Interviewer: The target is a bacterial DUF6794 domain-containing protein, possibly just one domain of it. Its site is mostly helical, with a few loop residues, and the binder is an antibody Fv, numbered sequentially along each chain.

The target sequence is: MGTDKPQNIEEAVSIVIDAMLSDQKEHLRQIREEDLINEHFGFSLWVRNLLGHWVPPTPEGEGYNPAHPDDISGEITEMIWRRLQNED

The starting design is: VH: EVQLVQSGAEVKKPGDSLKISCKGSGYDFTESLIGWVRQKPGKGLEWMGIIIPFDSDTRYSPSSLGQVSISVDKSISTAYLQWSSLKASDTAMYYCARGNFGQPTSPEEKYRIYWGQGTLVTVSS VL: QSVLTQPPSVSAAPGQKVTISCSGSNSNIGVAYVSWYQQLPETAPKLLIYENNKRLSGIPDRFSGSKSGTSATLGITGLQTGDEADYYCGTLDKKTRFSVFGTGTKVTVL

A model of the two together, with the target as the first chain:
Amino acid sequence: MGTDKPQNIEEAVSIVIDAMLSDQKEHLRQIREEDLINEHFGFSLWVRNLLGHWVPPTPEGEGYNPAHPDDISGEITEMIWRRLQNED
Amino acid sequence: EVQLVQSGAEVKKPGDSLKISCKGSGYDFTESLIGWVRQKPGKGLEWMGIIIPFDSDTRYSPSSLGQVSISVDKSISTAYLQWSSLKASDTAMYYCARGNFGQPTSPEEKYRIYWGQGTLVTVSS
Amino acid sequence: QSVLTQPPSVSAAPGQKVTISCSGSNSNIGVAYVSWYQQLPETAPKLLIYENNKRLSGIPDRFSGSKSGTSATLGITGLQTGDEADYYCGTLDKKTRFSVFGTGTKVTVL
């Protein structure tokens, strides 16, 4: 019985957060928002590999999926970063 | 200690095929990326592409896309750069480079690159 | 195609200062960290500066980096003959999702 693939980006974010170690969370928390792009070959790459190059399902009415795994992993990184800023 | 050892110098003719190698040791080959950098005679450094050995995710610079092939053999911790048909303009020094990814313990280590000694490829016209 | 433009060469007498510019765009220097590399003759490059202005351990403080807008600068004070090398800036390019080097600058000590 395998784990279902995430159906949307919020589920993907939850999977990544559950897999993060406390040191990874602390590292990411200390990065400024404008510097997150510099994680392209760092944390964001780790996210992409963890999720197996996951992208959201092809949008209805599209003949192809316009999403790129690099862009999605970057978005996930920003979303996680934002959640970590809100933790006390 | 981290080491990257490249295959020896090559003298080739236009139209020849070639595969050069970069063997890594002293680290977990799957926890890093390997890149190839070209330096033509008297010219600057140019990234050609990278590969992540863990899943063979390969990215090419726009100028290298369709011109070379980058691959790995994880069982022997070796990355390759390969041409099907060399041109005289491929004459250059080729470096492999290892960068960290994932969870570096410090910002300095995140940006540290370990370089191979270089492979000189000469394609005489 | 993204290009980071550097002057082809700069020169100065021992003890003087040189600066090396690196001009990019909003898709690279404008948004991403800049690194600086030194390449001595017939050797692989080595990292000098990371995260725009931080020196790698062991690099003398006469090497400095800065970034403003879409441009970056490497400064070398107290110039020594051992500083004769080629110097490169480097950064991520957001559009290509790939790293790019500058065109390179030869430093000559007169």

How do the two meet?

Designer: Every structure and every effect on binding here comes from computed models of the complex, with nothing measured. Heavy Leu33 and Ile50 rest against target Phe41, and heavy Ile52 and Phe101 against target Leu45. Around this nonpolar patch, heavy Arg59, heavy Lys110 and light Arg97 form salt bridges with target Asp70, Glu39 and Asp71, respectively. Light Tyr33 hydrogen-bonds to target Asp35 and Asn38.

Interviewer: What happens with heavy Q103F + light V31I?

Designer: Predicted affinity rises, and this mutant becomes the working design. In CDR-H3, heavy Gln103 packs only against target Gln24. Phenylalanine keeps that contact, adds a backbone hydrogen bond there and reaches target His27, Leu28 and Phe43. Light Ile31 only grazes target Ile37, where valine packs, and light Lys94 loses that residue too. Burying the ring against nonpolar side chains probably helps, though the two changes are not separated.

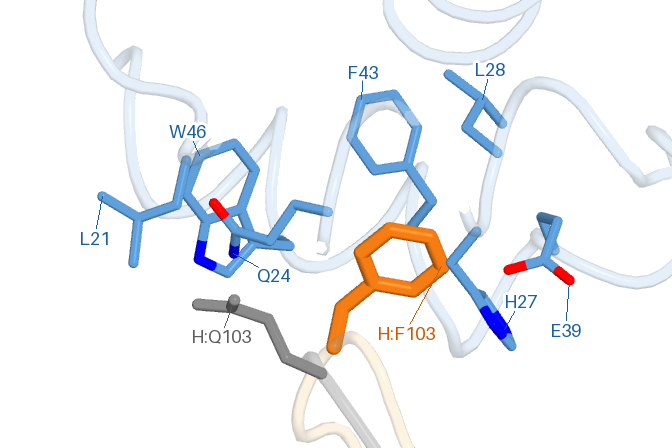
Heavy Q103F near target Gln24, His27, Leu28 and Phe43, with the old side chain gray, the new one orange and target residues blue. In every panel, a dashed line is a polar contact in that particular model; the text follows the consensus of the predictions, so the two can differ.

Interviewer: And heavy P104F + light A32N?

Designer: Predicted affinity falls sharply. Heavy Pro104 lies against target Gln24 and His27, while light Ala32 skims target Ile37 and Asn38. The mutant cannot be placed reliably, so its contacts are unknown. Losing proline may loosen CDR-H3, or asparagine may fit poorly in CDR-L1.

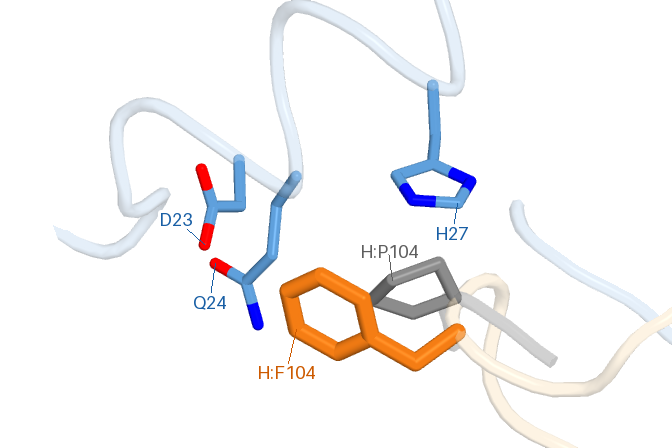
Heavy P104F beside target Asp23, Gln24 and His27.

Interviewer: What about heavy D57N + light A32S?

Designer: It is expected to be a much weaker binder. Heavy Asp57, in CDR-H2, hydrogen-bonds to target His53. Asparagine removes its charge, and serine adds a hydroxyl at light 32. No dependable complex emerges to explain why such modest changes cost so much.

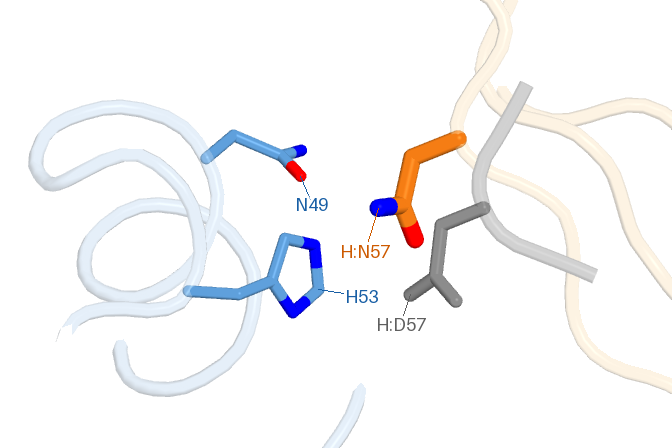
Heavy D57N with target Asn49 and His53.

Interviewer: How does heavy D55P + F101T fare?

Designer: Predicted affinity is higher, and both changes join the working design. Proline at heavy 55 trades a hydrogen bond to target His53 for packing against target Asn49. Heavy Thr101 still meets target Leu45, so a ring seems unnecessary there. Heavy Phe54 loses its packing on target Asn49, and heavy Asp57 its hydrogen bond, so the contacts do not readily explain the gain.

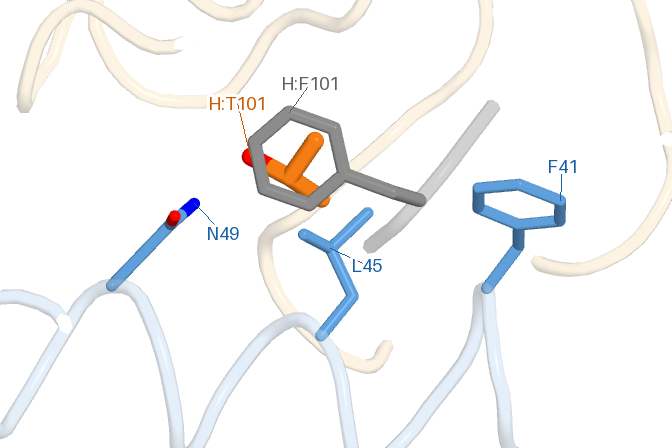
Heavy F101T among target Phe41, Leu45 and Asn49.

Interviewer: What comes of heavy F103L + K110Y?

Designer: Predicted affinity is far lower. Heavy Phe103 now reaches target Phe43 and Trp46, and leucine touches neither. Heavy Tyr110 hydrogen-bonds to target Glu39 and meets Gly42, but gives up lysine's salt bridge to that glutamate and its hydrogen bond to target His27. Lost aromatic packing and lost charge pairing may both contribute.

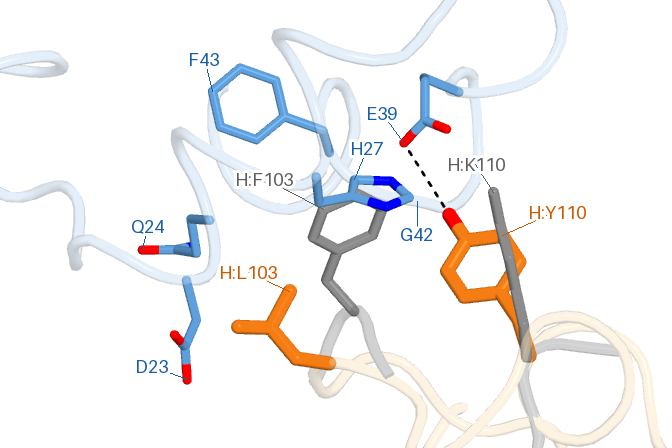
Heavy F103L + K110Y near target Gln24, His27, Glu39 and Phe43, with the old binder overlaid on the new pose.

Interviewer: And heavy F103S + light R97Y?

Designer: Predicted affinity drops steeply. Serine is too small to replace the ring's packing at heavy 103. Light Arg97, in CDR-L3, lies along target His68 and Asp70 and pairs with Asp71, an acidic spot that neutral tyrosine presumably suits less well. The mutant's own placement is uncertain.

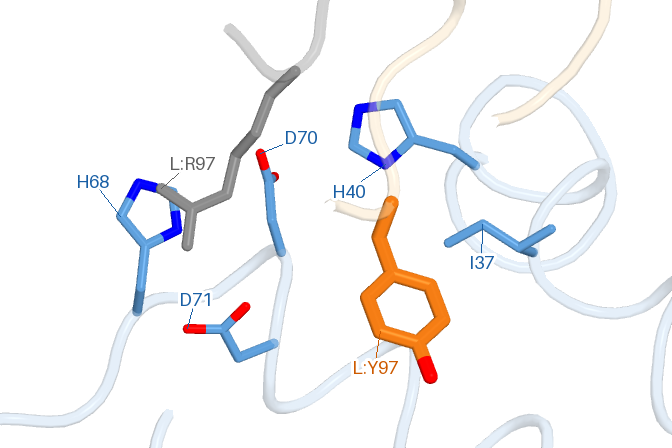
Light R97Y, overlaid on the earlier pose, near target His68, Asp70 and Asp71.

Interviewer: What does heavy I52M + F103V do?

Designer: It lowers predicted affinity. Methionine at heavy 52 meets target Leu45 just as isoleucine does. Heavy Val103 touches only target Asp23 and Gln24, without the backbone hydrogen bond or the aromatic neighbors, so its short reach is the likelier cause.

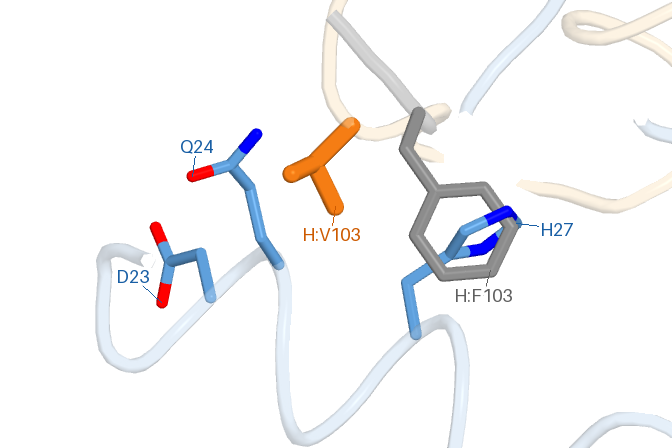
Heavy F103V near target Asp23, Gln24 and His27, with the old binder overlaid on the new pose.

Interviewer: How about heavy L33F + K110N?

Designer: A far weaker binder is expected. Heavy Leu33, in CDR-H1, lightly brushes target Phe41 and Leu45, and heavy Lys110 engages target His27 and Glu39. Neither replacement holds a consistent contact. Asparagine is shorter than lysine and uncharged, making the missing salt bridge a plausible part of the loss.

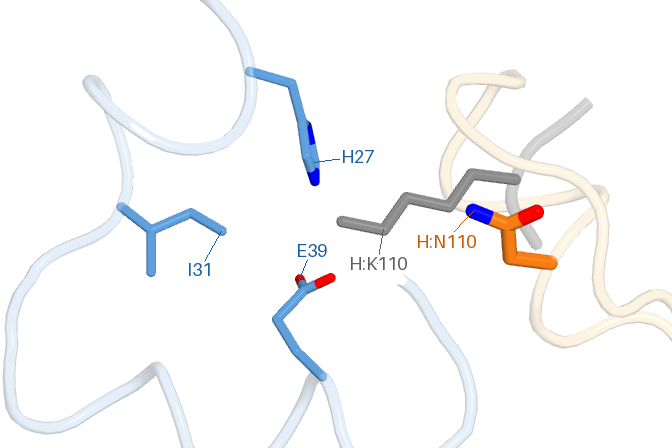
Heavy K110N with target His27, Ile31 and Glu39.

Interviewer: And heavy T105V + light L92F?

Designer: This one is expected to be a stronger binder, and it becomes the working design. Light Phe92 keeps leucine's contacts with target His40 and Phe41 and adds Ile37, which light Lys94 also regains. Heavy Val105 largely gives up threonine's contacts with target Asp23, Gln24 and His27, but heavy Phe103 gains target Ile31 and heavy Pro104 gains target Asp23. Fuller nonpolar packing by both chains may explain it.

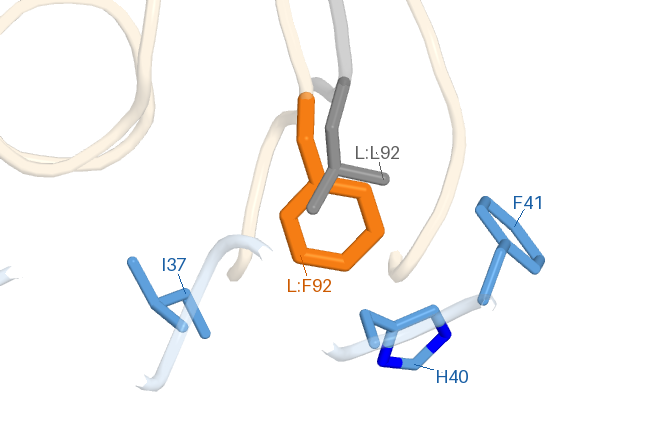
Light L92F beside target Ile37, His40 and Phe41.

Interviewer: What follows from heavy F103S + light Y33R?

Designer: Predicted affinity falls a long way. Heavy Phe103 spans target Gln24, His27, Leu28, Ile31, Glu39 and Phe43, while light Tyr33 packs and hydrogen-bonds at target Asp35 and Asn38. Arginine could in principle pair with the aspartate, but no trustworthy pose appears, perhaps because two well-fitted rings go at once.

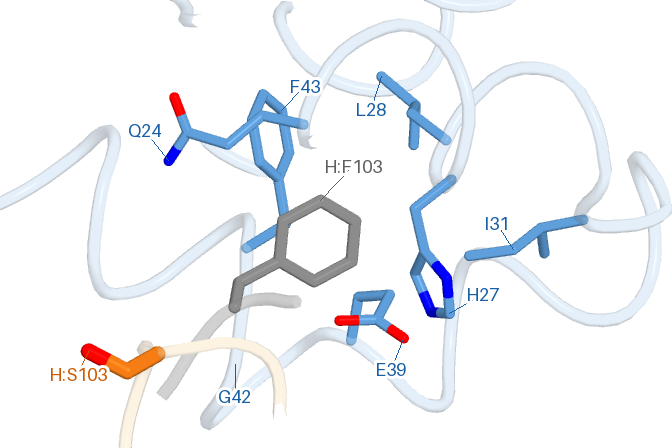
Heavy F103S, overlaid on the earlier pose, among target His27, Leu28, Ile31 and Phe43.

Interviewer: What about heavy L33A + R59H?

Designer: Predicted affinity is much lower. Heavy His59 avoids arginine's like-charge encounter with target Arg48 and hydrogen-bonds to target His68, but forfeits the salt bridge to target Asp70. Heavy Ala33 and Ile50 both lose touch with target Phe41. Any relief from repulsion seems outweighed by these losses.

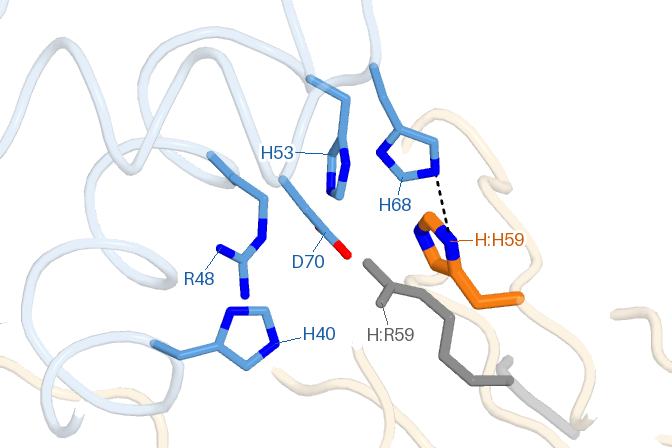
Heavy R59H with target Arg48, His68 and Asp70.

Interviewer: How does heavy Y111L + light S99N compare?

Designer: Predicted affinity falls. Heavy Tyr111 only skims target Asn38, and leucine makes no lasting contact. Light 99 grazes target Phe41 either way. However, neighboring heavy Lys110 loses its hydrogen bond to the backbone of target Asn38, which suggests an indirect effect on loop position.

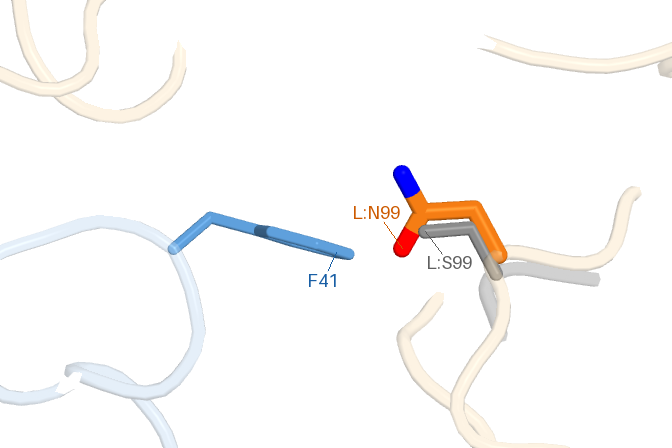
Light S99N beside target Phe41.

Interviewer: And heavy K110E + light A32Y?

Designer: The mutant is expected to bind far more weakly. Glutamate puts a negative charge where heavy Lys110 pairs with target Glu39, inviting repulsion, and tyrosine adds bulk near target Ile37 and Asn38. Both explanations are inferences, since the models settle on no reliable arrangement.

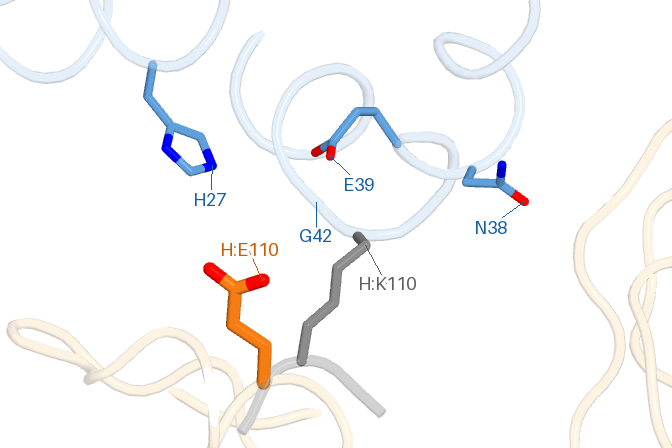
Heavy K110E, overlaid on the earlier pose, near target Asn38 and Glu39.

Interviewer: What happens with heavy F103S + light F92V?

Designer: Predicted affinity declines sharply. Both rings give way to smaller side chains, which probably strips packing from around target Leu28 and Phe43 on the heavy side, and target Ile37, His40 and Phe41 on the light side. The modelled complex is too uncertain to confirm this.

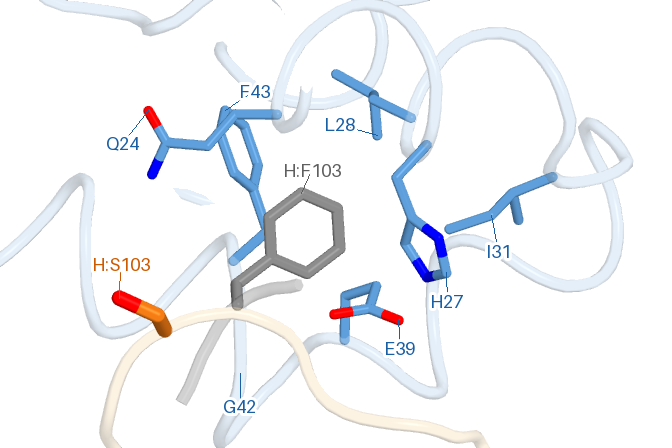
Heavy F103S, overlaid on the earlier pose, near target Gln24, Leu28, Glu39 and Phe43.

Interviewer: What does heavy D57Y + T101L give?

Designer: A much lower predicted affinity. Heavy Tyr57 packs against target His53, which aspartate now hardly reaches, and heavy Leu101 retains the contact with target Leu45. These local contacts do not explain the drop. Heavy Phe103 loses target Ile31 and Glu39, so the added bulk may shift the fit elsewhere.

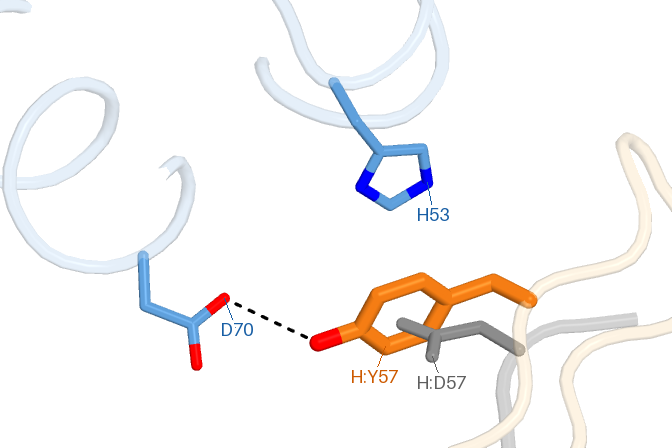
Heavy D57Y with target His53 and Asp70.

Interviewer: And heavy D57E + P104F?

Designer: Predicted affinity is lower. Heavy Glu57 reaches target His53 but brings its charge close to target Asp70. Heavy Phe104 lacks proline's contact with target His27. Next door, heavy Phe103 loses target Leu28 and Ile31, and its backbone hydrogen bond moves from target Gln24 to His27. Repulsion and a displaced loop are both plausible.

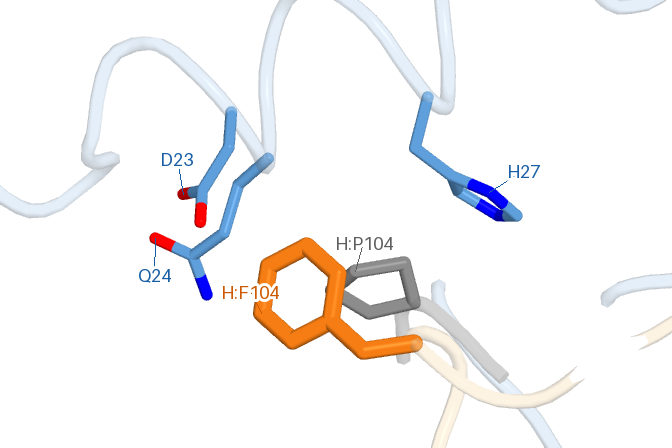
Heavy P104F near target Asp23, Gln24 and His27.

Interviewer: How about heavy L33M + F103L?

Designer: It is expected to be a weaker binder. Heavy Met33 preserves the contact with target Phe41. Heavy Leu103 reaches target Phe43 and Trp46 but loses the ring's other contacts, including the hydrogen bond to target Gln24. Being nonpolar is apparently not enough to cover this patch.

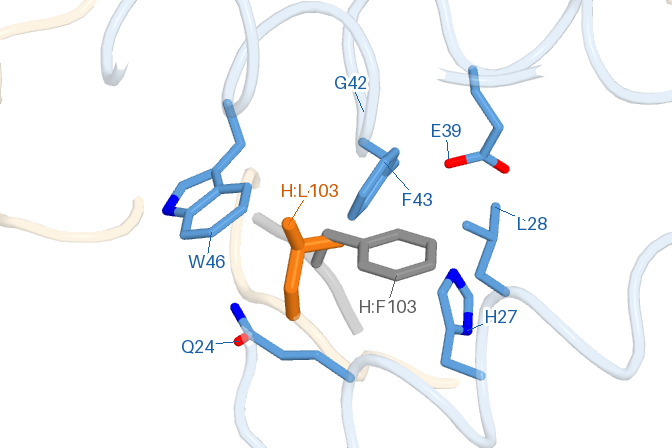
Heavy F103L among target Gln24, His27, Phe43 and Trp46.

Interviewer: What comes of heavy F103A + light R97Q?

Designer: Predicted affinity falls greatly. Heavy Ala103 has no stable contact, and heavy Pro104 comes away from target Asp23 and Gln24. Light Gln97 touches target His40 in place of arginine's packing and its salt bridge to target Asp71. Two separate anchors appear to be lost.

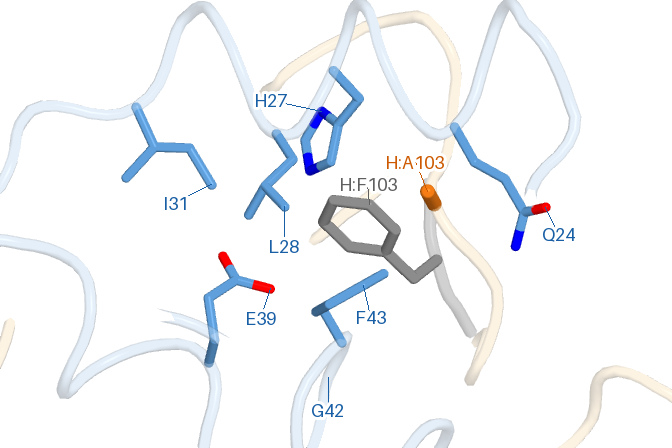
Heavy F103A with target Gln24, His27, Leu28 and Phe43.

Interviewer: Which design is best overall?

Designer: The one carrying heavy D55P + F101T + Q103F + T105V and light V31I + L92F. Its predicted affinity is far higher than the starting design's, and its interface is modelled with confidence.

Its sequence is: VH: EVQLVQSGAEVKKPGDSLKISCKGSGYDFTESLIGWVRQKPGKGLEWMGIIIPFPSDTRYSPSSLGQVSISVDKSISTAYLQWSSLKASDTAMYYCARGNTGFPVSPEEKYRIYWGQGTLVTVSS VL: QSVLTQPPSVSAAPGQKVTISCSGSNSNIGIAYVSWYQQLPETAPKLLIYENNKRLSGIPDRFSGSKSGTSATLGITGLQTGDEADYYCGTFDKKTRFSVFGTGTKVTVL

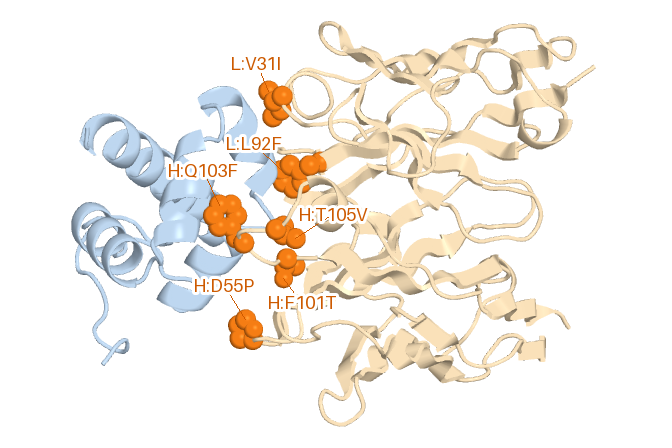
The whole final complex, with the target pale blue, the binder pale orange and side chains that differ from the start as orange spheres.

Interviewer: So what does this target want from a binder?

Designer: The predictions favor broad nonpolar packing flanked by matched charges, though paired changes leave each position's share uncertain. They favor phenylalanine at heavy 103, against target His27, Leu28, Ile31 and Phe43, with heavy Pro104 beside it, and phenylalanine at light 92, against target Ile37, His40 and Phe41. Aliphatic heavy Leu33, Ile50 and Ile52 cover target Phe41 and Leu45, where threonine suffices at heavy 101, and heavy Pro55 meets target Asn49.

For the polar surface, they favor positive side chains at heavy 59, heavy 110 and light 97, facing target Asp70, Glu39 and Asp71, and a hydrogen-bonding tyrosine at light 33. They disfavor shrinking heavy Phe103 and neutralizing or reversing those charges. Light Ala32 and heavy Asp57 also seem best left alone: they touch little, yet every mutant that alters either has lower predicted affinity.